# Shaping a minibinder interface against FabZ

The target was 3-hydroxyacyl-[acyl-carrier-protein] dehydratase FabZ, from Pseudomonadota: MDVEGIMERIPHRYPFLLLDGILRCKPGETITAVKNVSFNEPYFLGHFPGHPVMPGVLIVETMAQAAGVLIWESVPPDERDFTLYLVAVEKARFRRPVRPGDRLAVSATLTSRRRNFWRFDAVAEVDGTRVASSEFVQTPGLPR

The starting design was a 63-residue minibinder: SDDYDVDKALFTLFPGSSREEARRIAERIAEKLKEETGYDYEVVEVPSPLGPLAPMFEYRRRR

Co-folded model of the target and the binder:
Amino acid sequence: MDVEGIMERIPHRYPFLLLDGILRCKPGETITAVKNVSFNEPYFLGHFPGHPVMPGVLIVETMAQAAGVLIWESVPPDERDFTLYLVAVEKARFRRPVRPGDRLAVSATLTSRRRNFWRFDAVAEVDGTRVASSEFVQTPGLPR
Amino acid sequence: SDDYDVDKALFTLFPGSSREEARRIAERIAEKLKEETGYDYEVVEVPSPLGPLAPMFEYRRRR
């Protein structure tokens, strides 16, 4: 699935859509997505001058956008009238810096679904090595 | 290395939303959090890693 397919599933757009593609999606279970980290991304202006590193919160946001695609694929068409908002980040671990030139592979797994809150486990890898992991919770947005 | 491990943080990033719209949604999310946890939450705007066109709000427990 390319970026156009991703835009059909989540509302994020340039320059805030962080995903470049979906490699695998098992509805109701797990998703694997990719982001190519480029030096011309706007957050490198301030994070950090002379030392570009992808912010950890944006690694988690990349995972959360992938989880949004997973949920869109996991619900019937008549239940797709909402946006998921990140609400809680738990047990976030950042093992290695993510830098310009890295291909970030993120995987997110749905671990529980409640009426107001959906929980995920996620990992991020570069070249097959784990660079980050987190649990997080998302909630459906209210229309209008 | 440049990022710290986080045991728990409550926040929403609002890519492409106006600040006013993002605060309105964040206040509704804080109400959902209160219903789920029983605690009151203050909605606090914090610096966004994507700049002013992607507002970010934390939910800080009050007790």

The site centered on a target strand running from Y85 to E90, which paired with the binder's first strand. The binder's N-terminal loop lay along target K91 to F94, its first helix covered target Y85, V87 and F117, and a later loop reached target F16 and L58.

All structures and outcomes here were computed rather than measured, with binding assessed from the interfaces of predicted complexes. Each variant was built on the current lead, the best design up to that point.

## The paired strand and its flanks

The first replacement, P15->N, changed a binder loop proline that rested against target H12 and F16. With it, the binder was predicted to rank below the current lead. Asparagine touched the same two residues, so the contacts did not explain the decline.

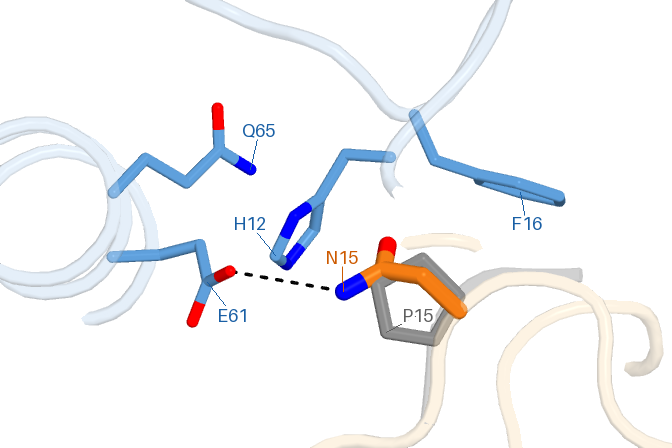
P15->N beside target H12, F16, E61 and Q65, with the old side chain gray, the new one orange and target residues blue. Dashes in these pictures mark polar contacts in a single prediction; the discussion ignores those that don't recur across predictions.

F14->Y added a hydroxyl to the binder ring that lay against target Y85. Benchmarked against the current lead, this variant ranked far lower for predicted binding. No reliable pose emerged. The position may have lacked room or a hydrogen-bond partner for the hydroxyl.

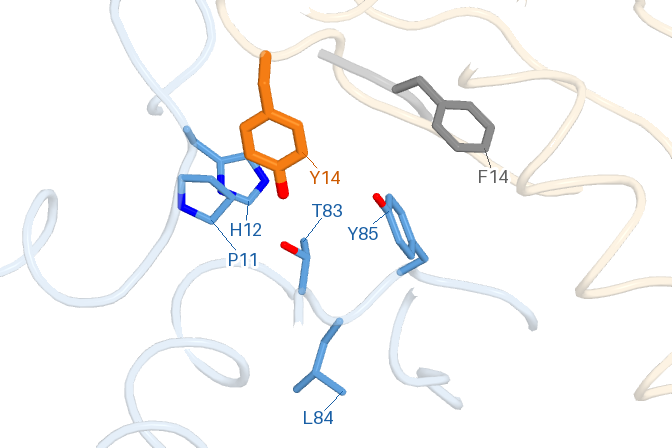
F14->Y, overlaid on the earlier design's pose, near target P11, H12 and Y85.

F11->M was combined with P15->N. Binder F11 had nestled among target V57, L86 and V89 while its backbone paired with V87, and the proline had touched target H12 and F16. Predicted binding was greatly reduced, and the binder could not be placed with confidence. Flexible methionine may have filled the ring's space poorly, but the asparagine had already been unfavorable alone.

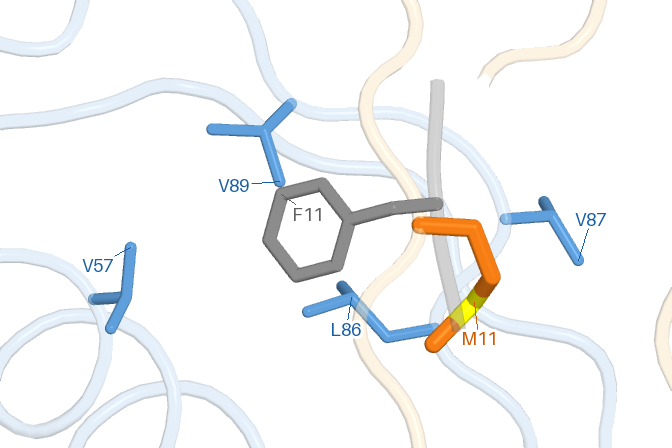
F11->M among target V57, L86, V87 and V89.

A9->V and K32->M came together. Binder A9 had paired with the backbone of target V89, while binder K32 had hydrogen-bonded to target T139 and P140 and touched L142. With the current lead as the baseline, expected affinity stayed about level, and neither replacement was kept. Valine preserved the backbone pairing, and methionine moved to target N116 and F117. Binder K8 gained a salt bridge to target E90 and binder L10 met target A88, while binder I29 left target T139. Gains and losses may have cancelled.

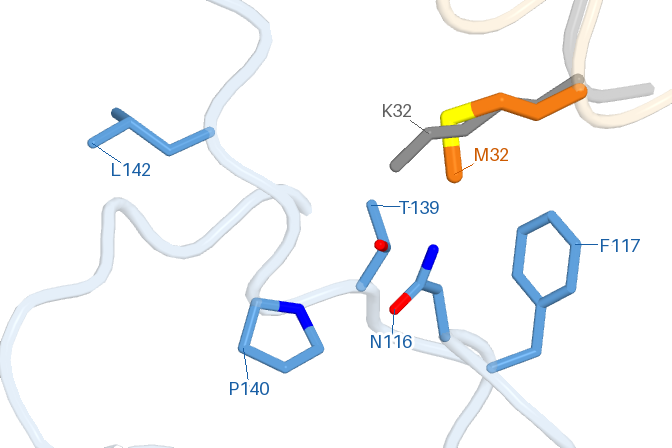
K32->M near target N116, F117, T139 and L142.

R28->I changed a helix residue lying against target L142, and the accompanying Y59->L changed one that only grazed target V87. After these replacements, modelled affinity was far lower. The pose was uncertain, leaving no contacts to explain the loss. Since binder Y59 contributed so little directly, it may have supported the binder's own fold.

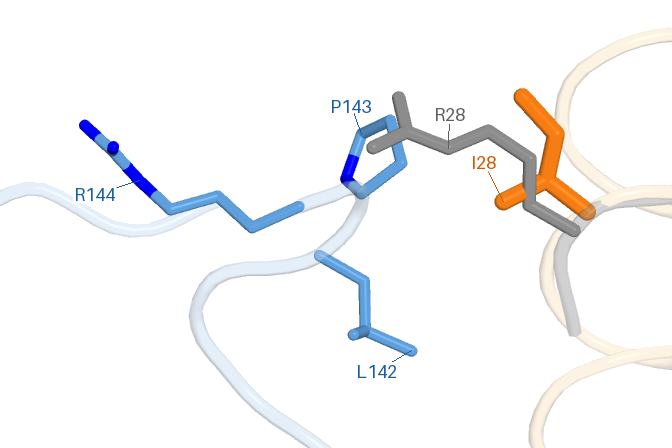
R28->I beside target L142, P143 and R144.

## The loops around the strand

D5->W was paired with R28->F. Binder D5 had formed a salt bridge with target R93 and a hydrogen bond to the backbone of F94, and binder R28 had touched target L142. The predicted effect was much weaker binding, with no dependable pose. Tryptophan could not reproduce the charge pairing, although either replacement might have been responsible.

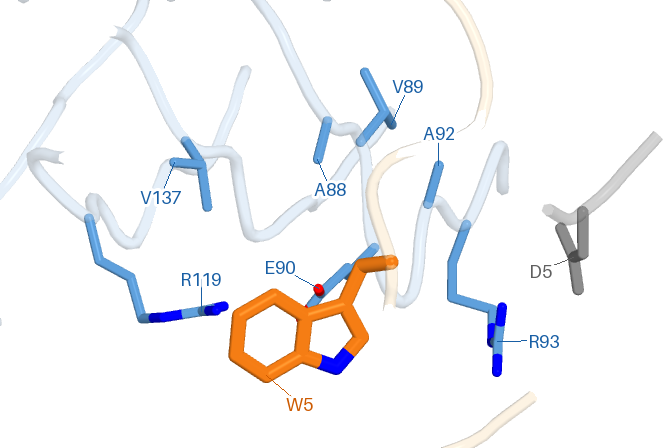
D5->W, overlaid on the earlier design's pose, near target E90, A92 and R93.

L50->N altered a binder loop leucine that contacted target F16 and L58. With asparagine there, the binder was predicted to rank far below the current lead. Its placement became uncertain, plausibly because a polar amide was a poor partner for two hydrophobic side chains.

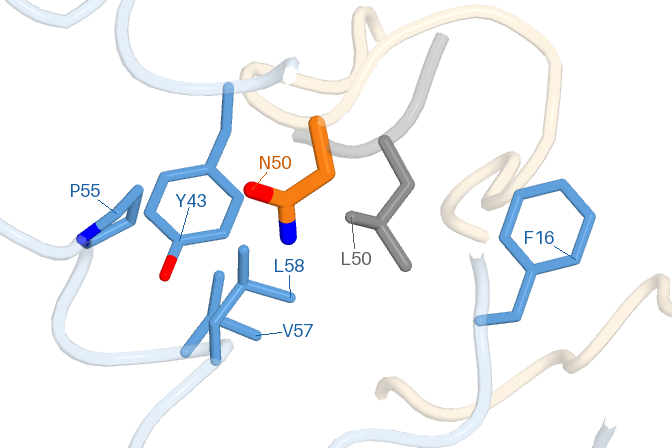
L50->N, overlaid on the earlier design's pose, near target F16, Y43 and L58.

G16->I put a branched side chain where binder glycine had just brushed target F16. The variant ranked about equally with the current lead for computed binding and was not retained. Isoleucine found no consistent target contact, although binder L13 now reached target F16. The added bulk apparently offered the interface little.

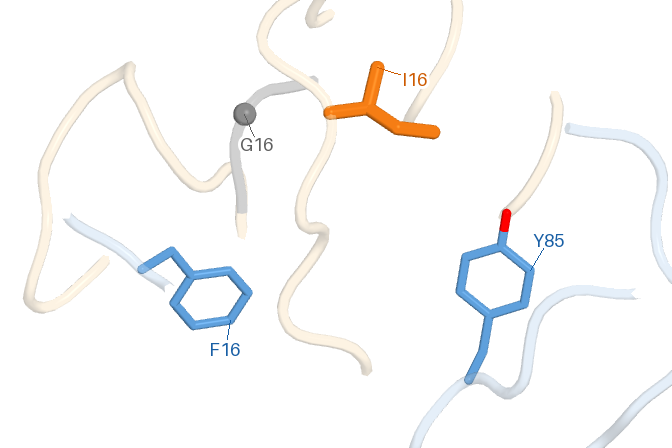
G16->I with target F16 and Y85.

V6->I was combined with K32->M. Binder V6 had held target K91, A92 and R93 through its backbone alone, and the lysine had contacted target T139, P140 and L142. Predicted binding improved, and this variant became the current lead. Isoleucine kept the backbone bonds and added packing against target V89, A92 and F94, while methionine lay against target N116. The longer isoleucine probably filled hydrophobic space beyond valine's reach, although neither replacement was tested alone.

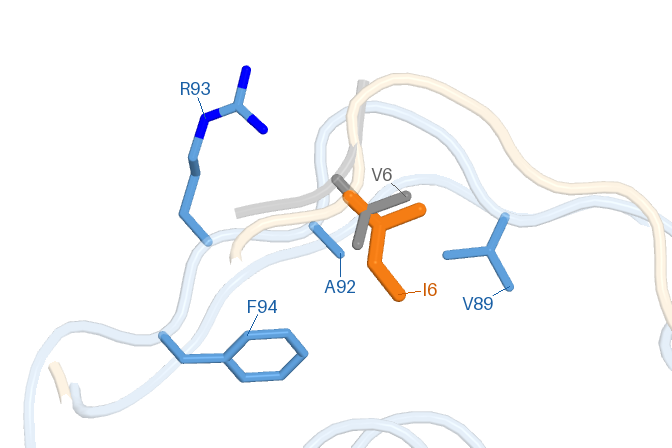
V6->I beside target V89, A92, R93 and F94.

## The helix face and neighboring contacts

I29->L and E36->N both fell in the binder's helix. The isoleucine had touched target Y85, V87 and T139, and the glutamate had touched target F117 and formed a salt bridge with R114. Relative to the current lead, the pair sharply lowered expected affinity. The salt bridge and the T139 contact disappeared, binder L33 lost target V87, and binder I6 lost target F94. Removing a charge while reshaping a packing residue may have loosened the helix's fit.

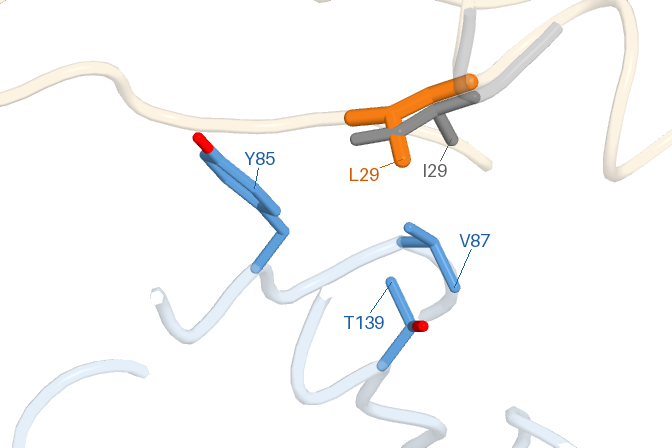
I29->L against target Y85, V87 and T139.

A9->D altered the strand position paired with target V89, while A54->Q altered a loop residue touching target F16. Afterward, computed affinity was far lower, and no trustworthy pose was found. Both replacements put larger polar groups near hydrophobic target residues, where shedding water would probably have been costly.

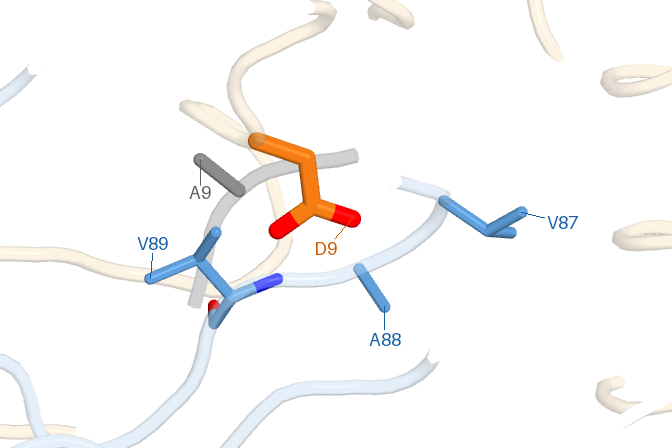
A9->D beside target V87, A88 and V89.

F11->I and P15->F changed the ring seated among target V57, L86 and V89 and the proline resting on target F16. The predicted effect was that binding became much weaker. The complex could not be modelled confidently. Both variants lacking binder F11 had now fared badly, suggesting a need for its ring, though each also changed position 15.

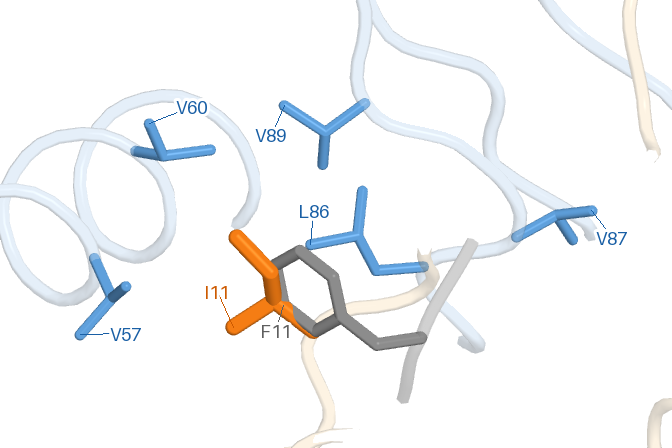
F11->I among target V57, V60, L86 and V89.

L33->I moved the branch point of a helix side chain that contacted target V87 and F117. With it, the binder was expected to rank below the current lead. Isoleucine retained V87 but lost F117, and binder I29 shifted from target T139 to L142. Leucine, branching farther from the backbone, seemed better shaped to span its two partners.

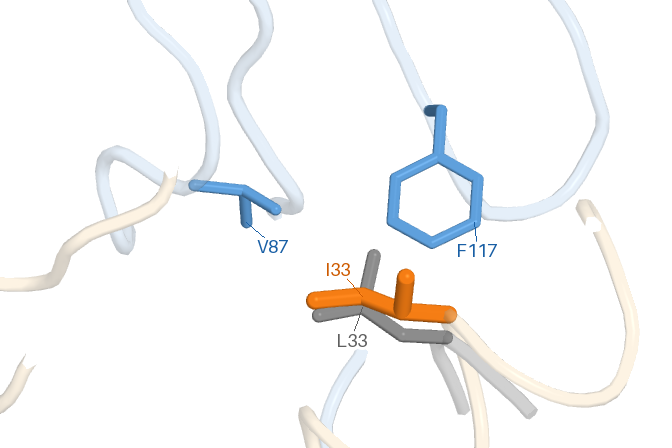
L33->I with target V87 and F117.

D2->S came with Y59->N. Binder D2 had hydrogen-bonded to target H51 and touched V53, while the tyrosine had only skimmed target V87. Against the current lead, the variant ranked far lower for modelled binding and gave no reliable pose. Serine may have been too short for the hydrogen bond, or losing the tyrosine may have unsettled the binder's third strand.

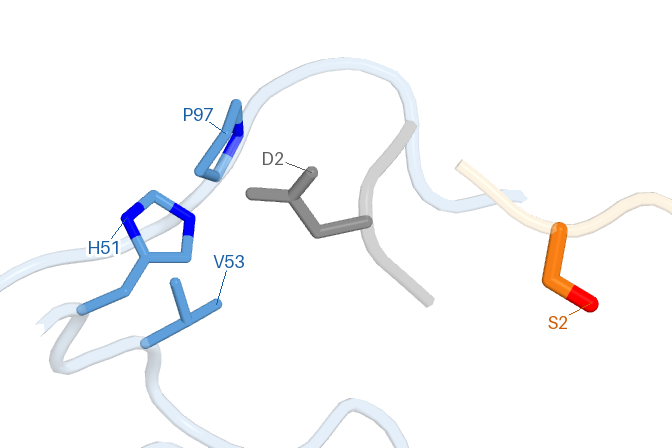
D2->S, overlaid on the earlier design's pose, near target H51, V53 and P97.

## The loop contacts and the surface around target Y85

D3->Y was combined with L50->M. Binder D3 had hydrogen-bonded to the backbone of target G56 and touched F94, and the leucine had contacted target F16 and L58. Binding improved in the prediction, and both replacements joined the current lead. Tyrosine settled among target V53, P55, G56, I59, F94 and P97, hydrogen-bonding to the backbones of M54 and V98. Methionine kept leucine's partners and added target Y43. A ring with a polar tip appeared to suit a hydrophobic pocket edged by backbone groups, although its contribution could not be separated from methionine's.

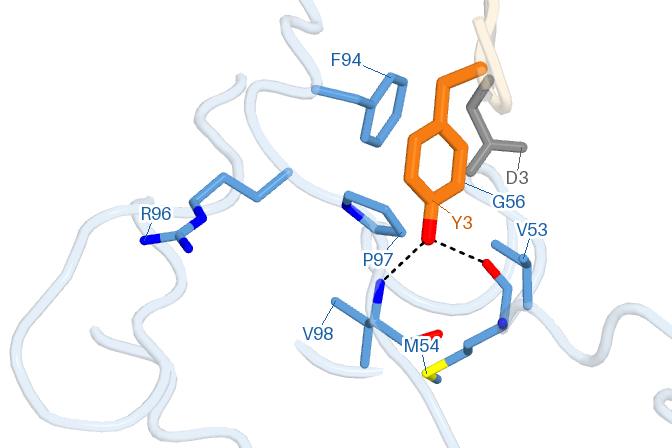
D3->Y among target V53, M54, G56, F94, P97 and V98.

T12->S removed a methyl group from a binder strand residue that touched target Y85 and hydrogen-bonded to the backbone of L86. This kept predicted affinity near the baseline of the current lead, which stayed in place. Serine preserved the hydrogen bond but lost the Y85 contact, suggesting that the methyl contributed little.

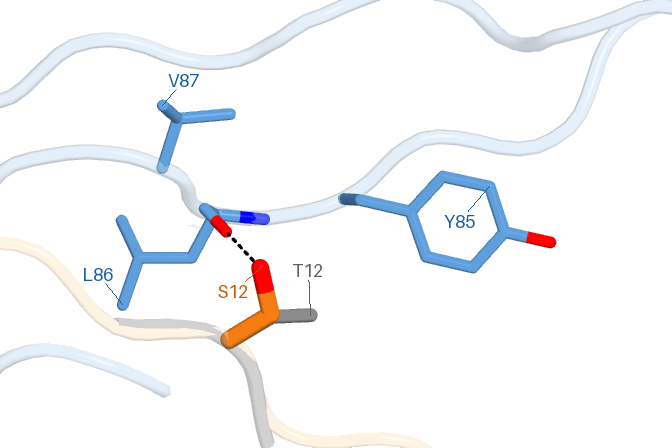
T12->S beside target Y85, L86 and V87.

F14->V and I29->P changed two binder residues lying against target Y85, the second of which also touched target V87 and L142. After these replacements, expected affinity was much lower. Valine made no consistent contact, and proline kept only Y85. Binder T12 lost both its interactions and binder M32 left target L142, although binder L53 gained target P42. The smaller valine and a helix-disrupting proline probably undermined the packing around target Y85.

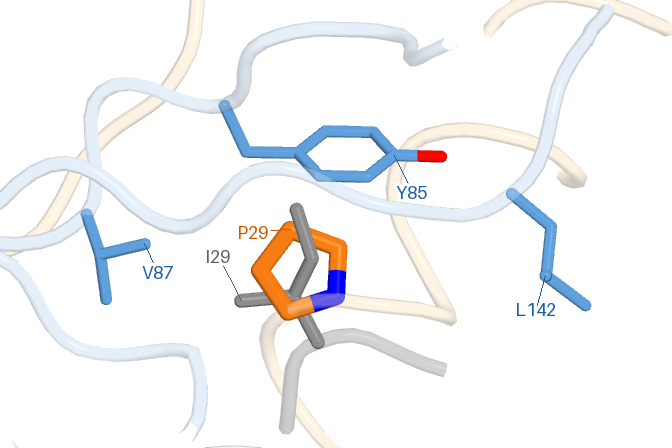
I29->P near target Y85, V87 and L142.

M50->W enlarged the residue touching target F16, Y43 and L58, while Y59->F removed a hydroxyl from the residue grazing target V87. The computed effect was far weaker binding, without a dependable pose. Tryptophan may have been too bulky, but every variant that changed binder Y59 had also fallen sharply, so the cause remained open.

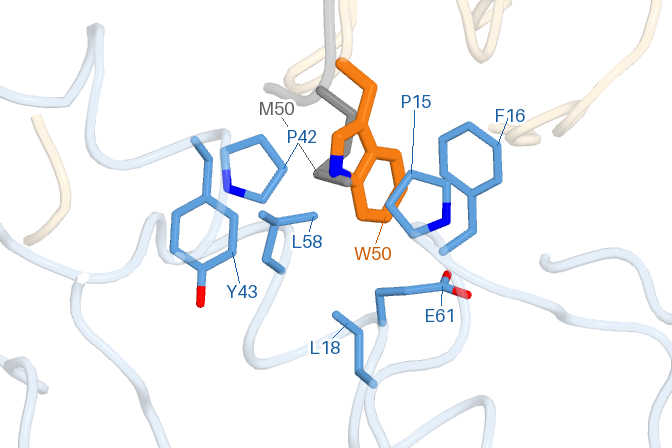
M50->W among target F16, P42, Y43 and L58.

P15->N was tried on the current lead, where the proline touched only target F16. With it, the binder was predicted to rank above that lead, and the replacement was kept. Asparagine hydrogen-bonded to the backbone of target P11 and contacted H12 and F16. Binder I6, L13 and M50 gained target F94, F16 and P42, respectively, while binder P49 lost target V57. The same replacement had been unfavorable in the starting design, where it made no such hydrogen bond. The intervening replacements may have positioned the loop so that the amide could find a partner.

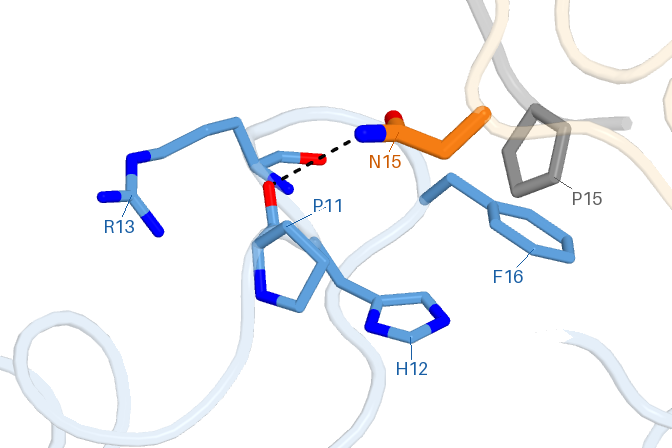
P15->N beside target P11, H12, R13 and F16.

## The whole interface

The best design carried D3->Y, V6->I, P15->N, K32->M and L50->M: SDYYDIDKALFTLFNGSSREEARRIAERIAEMLKEETGYDYEVVEVPSPMGPLAPMFEYRRRR

Its interface was modelled with confidence, and it ranked far above the starting design for predicted binding.

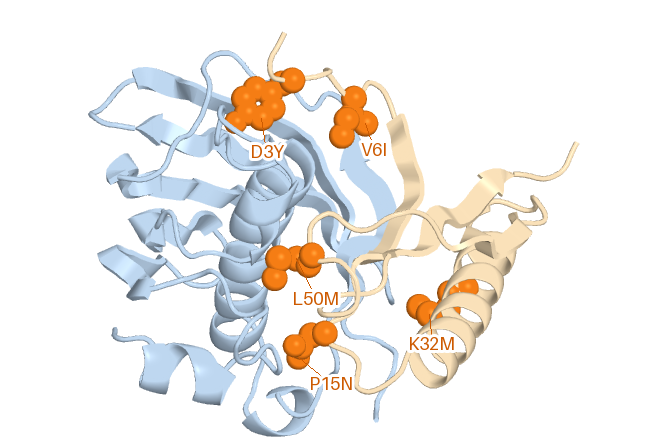
The final complex, with the target pale blue, the binder pale orange and side chains that differ from the start as orange spheres.

The predictions favored a binder whose backbone paired with target V87, V89, K91 and A92, supported by closely fitted side chains. These included phenylalanine at binder positions 11 and 14, isoleucine at 29, and leucine rather than isoleucine at 33. Acidic residues at 5 and 36 faced target R93 and R114.

The predicted gains came with isoleucine at binder position 6 alongside methionine at 32, and with tyrosine at 3 alongside methionine at 50. Asparagine at 15 was favored only with those in place, when it reached the target backbone. Position 12 tolerated serine, and position 16 tolerated isoleucine.

The predictions argued most directly against a hydroxyl on binder F14 and a polar amide at position 50. Evidence from paired replacements also discouraged removing the salt bridges, placing charge at 9 or proline in the helix, and replacing binder D2, F11, R28 or Y59.